Researcher: This site on a Klebsiella pneumoniae fimbrial protein poses a chemical problem: its strands offer both backbone groups that need hydrogen bonds and greasy side chains that need cover.

The target sequence is: MNYRTTSCNISTPHSQVTLNRIDKSKLMSLSRGAQTPAEKKIVMNIDCPTSSIGNTVTYWFNPIGGVSTSGDGIVDNMISGATAANNVGIFFKLAGSPVIFYDMDKYNYKITNSSMLSNTISMTADYYRASDNNSDVTLGNVKAMLEVVIQED

The starting binder, of 69 residues, is: SDAEAALEAFLERRLAQGMSEEDRERVLALFRRDPDEDLDEPLVYFTPNSNAYFLIFLILANSLKPEDQ

Computed backbone of the complex, before any changes:
């Protein structure tokens, strides 16, 4: 087990992100996985001291509930029952690309100079419809949880 | 549908990796809160065992509460 105290300060303005409502007709009219008008930004700030120059920041994404087999970056609705949306999940993107979950090697950068001491990771969360069949998709409550891990080494 | 079971299994793993019981309770509280409540406090914690920061996000969408007409 390796221990080392990170020197960077990690922050986010909010842990809860609430998507705006979307009409079912609007959601069905878009291609599956296309950006919707309800997309929300998730921001994570990484602020490192000058002693961190030369170190690598690594980050990765761990969904807490189920993940979709439809493609990368998609998580299933964690809730079920009469009020839950059916065949509606959450689509996470980083810089416009689907987030790759559970990959400790994929997202990293080396702090090579003082201009890299402050960094912002900006991700989006959006609706994802899991079916092309109108009757399969029902609107209702959606809940998803995502863990982001950030490590300096 | 077994969302709480999945969350508790996740938390059991994180406790074994050095998450504090206090942080475990914060994650549970985030998941269990009423949809109408706002949480202004970010859920960020550090564990010495992992030498890493953890950020937990809750995504809520498409409420059926009173504004549905």
């Amino acid at each position: 087990m390796n221990y080392r105290t990170t020197s960077c300060n990690i922050s986010t303005p909010h842990s809860q992100v609430t998507l705006n409502r979307i009409d079912k007709s609007k959601l069905m009219s878009l291609s599956r996985g296309a950006q919707t008008p309800a997309e929300k930004k998730i921001v994570m700030n990484i602020d490192c001291p000058t002693s961190s120059i030369g170190n690598t920041v690594t980050y990765w994404f761990n969904p807490i509930g189920g993940v979709s087999t439809s493609g990368d970056g998609i998580v299933d609705n964690m809730i079920s029952g009469a009020t839950a949306a059916n065949n509606v999940g959450i689509f996470f993107k980083l810089a416009g690309s689907p987030v790759i979950f559970y990959d400790m090697d994929k997202y990293n950068y080396k702090i090579t100079n003082s201009s890299m001491l402050s960094n912002t990771i900006s991700m989006t969360a959006d609706y994802y419809r899991a079916s092309d069949n109108n009757s399969d998709v029902t609107l209702g409550n959606v809940k998803a949880m995502l863990e982001v891990v950030i490590q300096e080494d | 549908s077994d969302a709480e079971a999945a969350l508790e299994a996740f938390l059991e793993r994180r406790l074994a990796q050095g998450m504090s019981e206090e942080d475990r309770e914060r994650v549970l509280a985030l998941f269990r809160r009423d949809p109408d409540e706002d949480l202004d406090e970010p859920l960020v914690y550090f564990t010495p065992n992992s030498n890493a920061y953890f950020l937990i996000f809750l995504i809520l969408a498409n409420s059926l509460k009173p504004e549905d007409q």

Modeller: The binder lays a strand between target strands, with helices packed alongside. Every structure and effect here is computed, with no binding measurements behind it. Each candidate is compared with the baseline, the best design so far.

Researcher: Which way does predicted binding move with N51D?

Modeller: Nowhere much, so the baseline stays. Binder Asn51 hydrogen-bonds to the backbone of target residues 4 to 6. Aspartate trades those bonds for a salt bridge with target Arg4, apparently an even exchange.

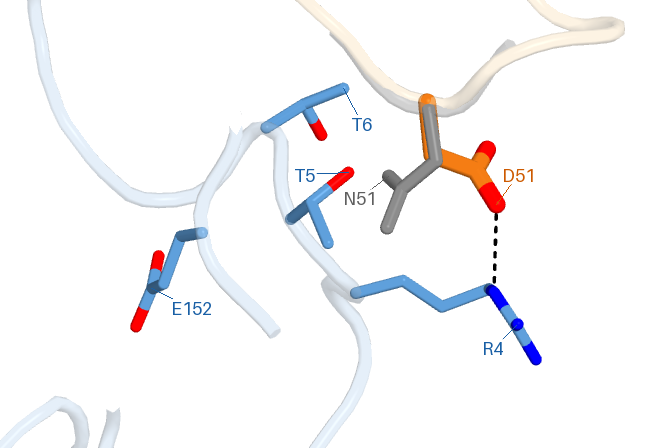
N51D, with the old side chain in gray, the new in orange, and target Arg4, Thr5 and Thr6 in blue. In every panel, a dashed line is a polar contact in that particular model; the description keeps to bonds found in a majority of the models.

Researcher: Up, down or flat: what is predicted for L60T?

Modeller: Up, and it becomes the baseline. Threonine keeps the backbone pairing with target Val17 and Leu19, gives up packing on target Gln16, and hydrogen-bonds to target Thr18. It may suit these polar neighbours better than leucine.

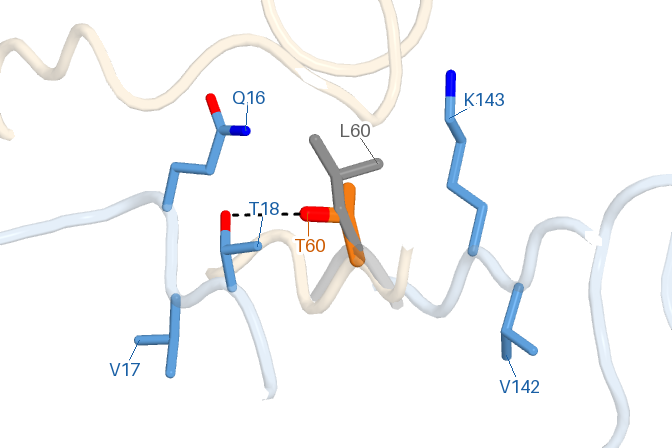
L60T beside target Gln16, Thr18 and Lys143.

Researcher: Does L58F retain less predicted affinity than the baseline?

Modeller: Yes, far less. Binder Leu58 pairs with the backbone of target Ser15 and Val17. Phenylalanine packs on target Met145 instead of Lys143 and loses the Ser15 pairing, suggesting that the ring pushes the strand out of place.

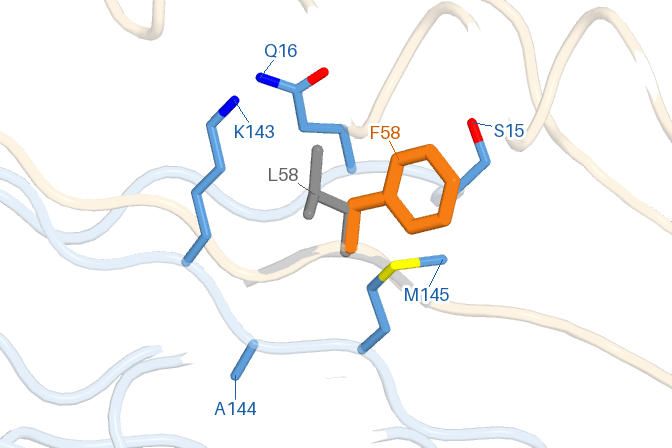
L58F among target Ser15, Gln16, Lys143 and Met145.

Researcher: How would L39F change the modelled interaction?

Modeller: It likely wouldn't, and it isn't kept. Neither side chain makes lasting contact with the target from this binder loop.

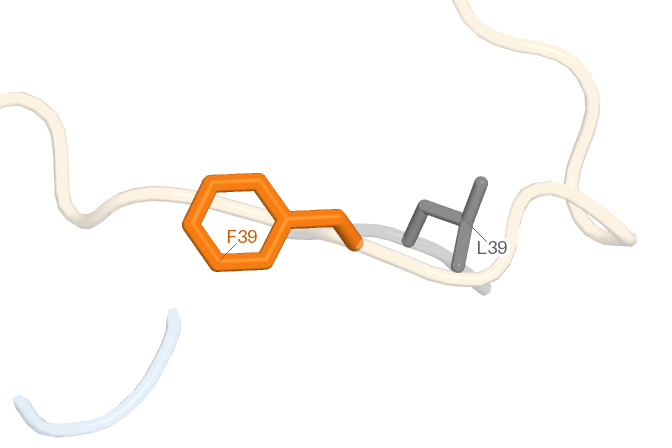
L39F, with no target residue near enough to draw.

Researcher: Does T60W give the target a stronger predicted partner?

Modeller: No, an equivalent one, so threonine stays. Tryptophan keeps the backbone pairing, loses the bond to target Thr18 and packs on target Asn141. That hydrogen bond therefore seems replaceable.

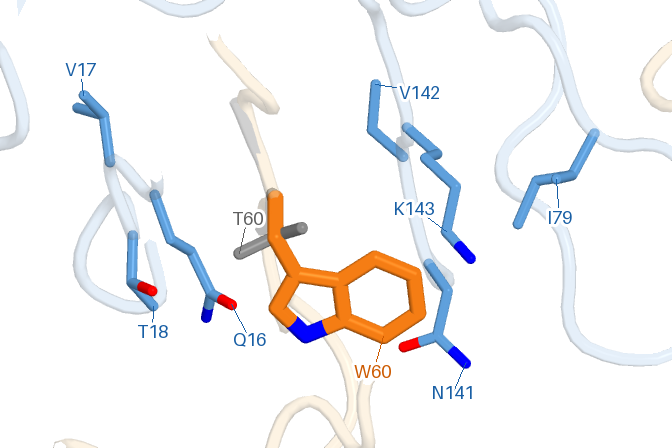
T60W near target Thr18, Asn141 and Lys143.

Researcher: Where does V27K take predicted binding?

Modeller: Sharply downward. Val27, in the binder's second helix, only grazes target Met145, and with lysine the complex cannot be modelled reliably. A charge may disturb the helix packing, but no contacts are available to confirm it.

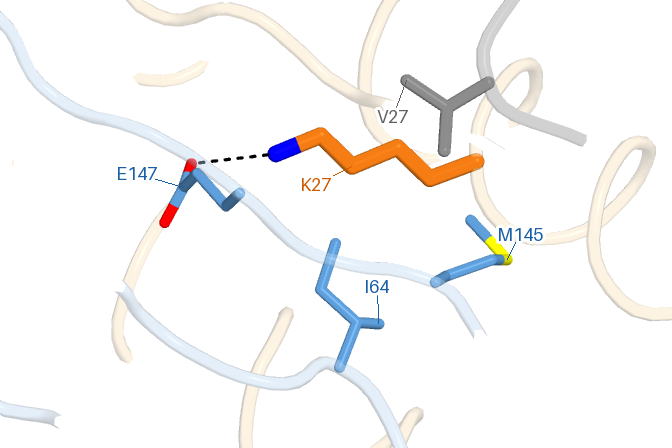
V27K near target Ile64, Met145 and Glu147.

Researcher: Is the prediction up, down or flat for F10H, L43Q and I56G together?

Modeller: Far down. Binder His10 hydrogen-bonds to target Glu147, where phenylalanine packed. Binder positions 43 and 56 both lose backbone bonds to target Ser15, and glycine gives up packing on target Ile64 and Glu147. Glycine may also loosen the strand, though no substitution is isolated.

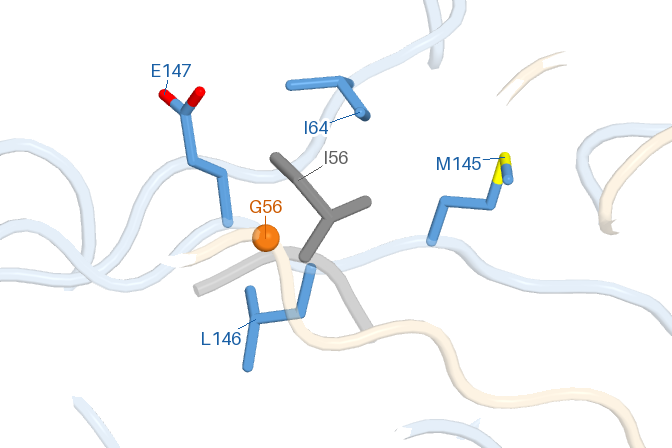
I56G beside target Ile64, Leu146 and Glu147.

Researcher: Is less affinity expected with A3P, L30I and A61L?

Modeller: Yes, much less. Binder Pro3 shifts from target Met78 to Ile79, and binder Ile30 loses target Met145. At the strand's end, binder Ala61 fits against target Leu19, Tyr127 and Val142, whereas leucine makes only glancing contact and loses backbone pairing. It may be too large, but the other substitutions could contribute.

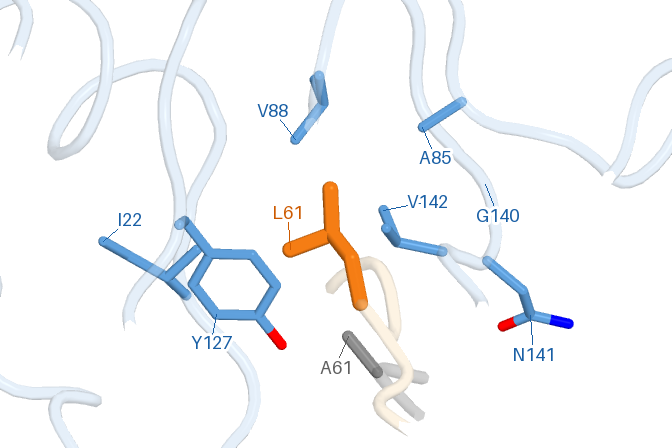
A61L near target Tyr127, Asn141 and Val142.

Researcher: What would L30F, L43Q and N62E do to the modelled interaction?

Modeller: They would weaken it. Binder Glu62 gains a salt bridge with target Arg21, and binder Gln43 a bond to the backbone of target Thr12. However, binder Phe30 swaps packing on target Met145 for a backbone bond to Lys143, and binder Leu55 loses target Val148. Lost packing perhaps outweighs the polar gains.

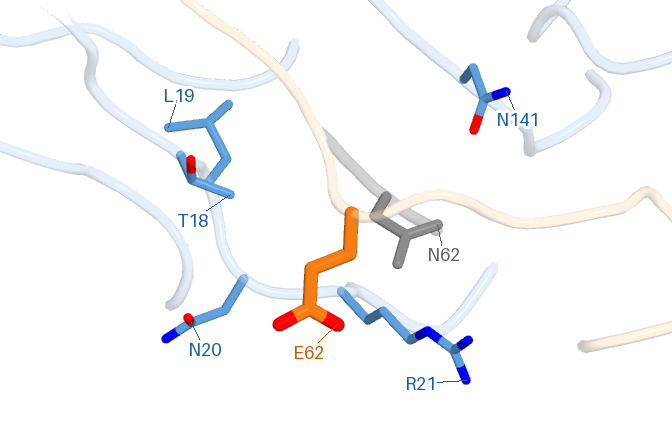
N62E near target Arg21 and Asn141.

Researcher: Do F10M, V44Q and F57Y make a stronger predicted partner?

Modeller: No, a far weaker one. Binder Met10 loses target Glu147, while binder Gln44 bonds to the backbone of target Ile10. Binder Tyr57 bonds to target Thr12 but loses the packing phenylalanine had on target Met44. A hydroxyl may fit this greasy pocket poorly, though the effects cannot be separated.

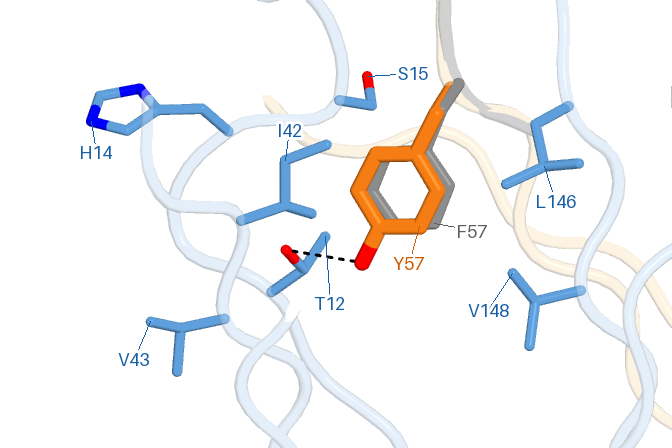
F57Y among target Thr12, Ser15, Ile42 and Val148.

Researcher: In which direction do L7D, D34E and D38E move predicted binding?

Modeller: Steeply downward. Binder Asp7 leaves target Met145, where leucine packed, and bonds to target Ser80. Its helix also loses contact with target Met78, Ile64 and Glu147. The binder's new loop glutamates both reach target Gln16, Glu38 only marginally. Charge on the helix's greasy face is a plausible but unproven cause.

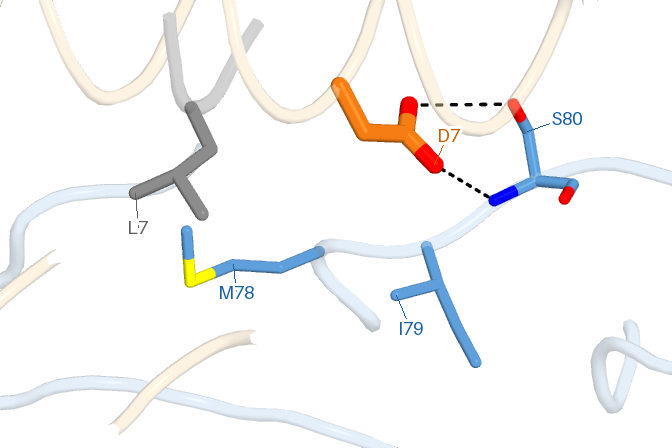
L7D near target Met78, Ile79 and Ser80, with the old binder laid onto the new pose.

Researcher: Up, down or flat for F57M, as predicted?

Modeller: Down. Binder Phe57 spans target Thr12, Ser15, Ile42, Met44 and Val148. Methionine keeps the backbone pairing but packs only on Ile42 and Met44, and neighbouring binder Leu55 loses packing too.

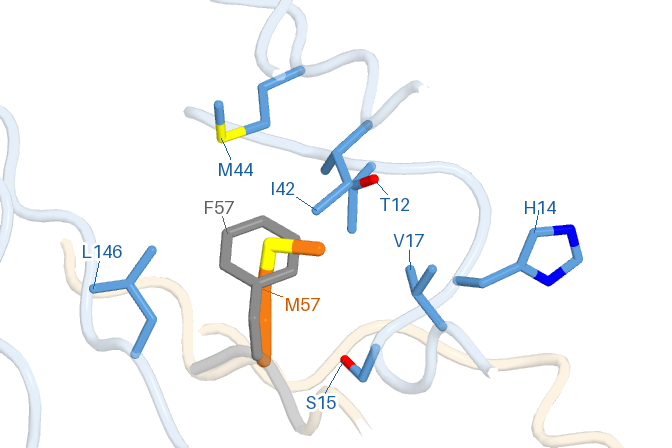
F57M among target Thr12, Ser15, Ile42 and Met44.

Researcher: Does F57L hold less predicted affinity than the baseline?

Modeller: Yes, less. Leucine packs only on target Ser15 and Ile42, and binder Leu55 again loses target Val148 and Ile150. Greasiness alone seems insufficient, as the pocket apparently wants phenylalanine's broad ring.

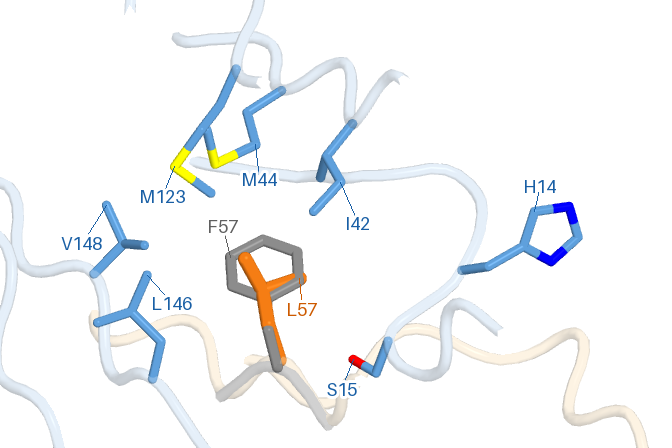
F57L among target Ser15, Ile42, Met44 and Val148.

Researcher: How would D2R, A6I and L58N alter the modelled interaction?

Modeller: They would strengthen it, and all three enter the baseline. Binder Arg2 bonds to the backbone of target Met78, where aspartate made no lasting contact. Binder Ile6 packs on target Ile64 and Met78, where alanine met Gly65. Binder Asn58 keeps leucine's backbone pairing and adds hydrogen bonds to target Gln16 and Lys143. A compact polar group may suit those neighbours, but the credit belongs to the set.

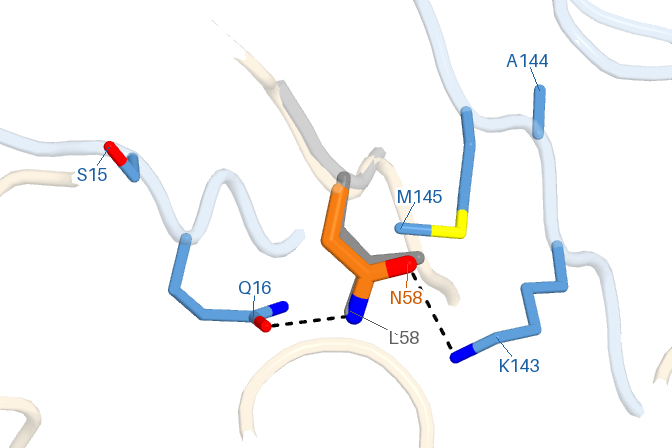
L58N among target Ser15, Gln16, Lys143 and Met145.

Researcher: Is R33L predicted to give the target a stronger partner?

Modeller: Yes, a stronger one, and it is carried forward. In the baseline, binder Arg33 has no persistent target contact, and leucine merely brushes target Gln16. The gain may be indirect, through a resettled loop: the backbones of binder Asp34 and Pro35 now bond to target Gln16 and Thr18, although a few contacts elsewhere are lost.

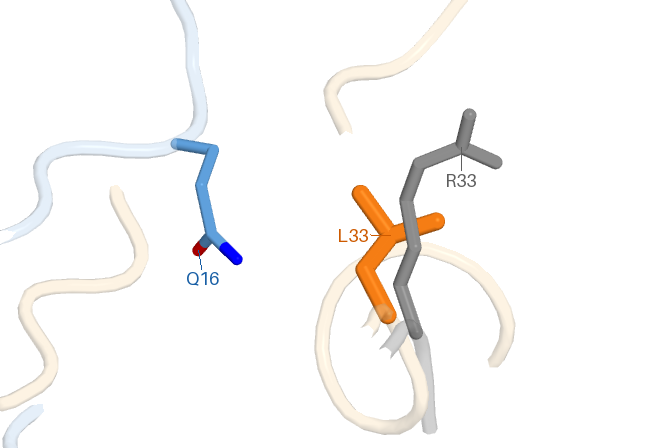
R33L near target Gln16.

Researcher: Which way does predicted binding go with A52R, Y53S and L55A?

Modeller: It stays about flat, leaving the baseline unchanged. Binder Arg52 adds packing on target Trp60 and Val149 and a bond to Gln151. Binder Ser53 trades a bond to target Cys8 for one to Arg4. Binder Ala55 keeps target Ile10 but sheds leucine's other packing. Backbone pairing survives, and gains may offset losses.

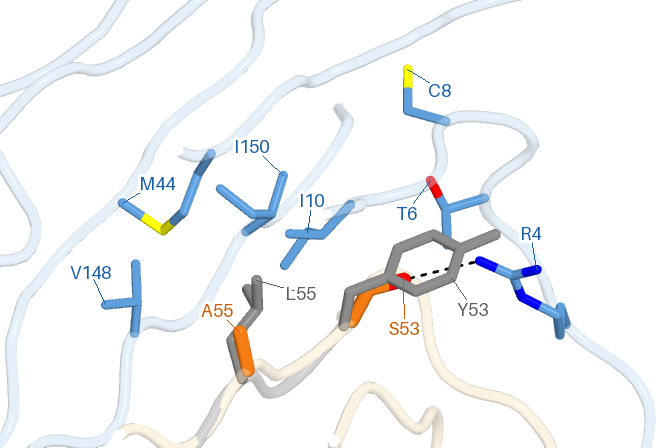
Y53S and L55A near target Arg4, Ile10, Met44, Val148 and Ile150.

Researcher: Which design is best overall?

Modeller: The one carrying D2R, A6I, R33L, L58N and L60T. It is predicted to bind far better than the start, with a confidently modelled interface.

Its sequence is: SRAEAILEAFLERRLAQGMSEEDRERVLALFRLDPDEDLDEPLVYFTPNSNAYFLIFNITANSLKPEDQ

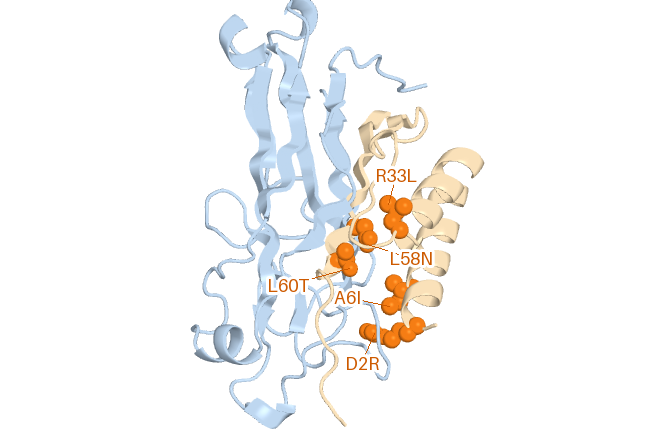
The final complex, with the target in pale blue, the binder in pale orange and substituted side chains as orange spheres.

Researcher: What does this target want from a binder?

Modeller: The predictions favor a strand with unbroken backbone pairing from binder Tyr53 to Ala61. On its greasy face, they favor phenylalanine at 57, with Ile59 against target Val17, Ile90 and Phe92, and probably a small residue at 61. Leu55 packs widely but can shrink when its neighbours change too. On the opposite face, position 58 accepts asparagine, while 60 prefers threonine or tryptophan to leucine.

Binder Ile6, Leu7, Phe10 and Phe31 supply hydrophobic cover over target Ile64, Met78 and Met145, and leucine is preferred to arginine at binder position 33. The predictions argue against phenylalanine at 58, methionine or leucine at 57, and lysine at 27. Less certainly, they discourage glycine at 56, aspartate at 7, and trading established packing for new polar contacts.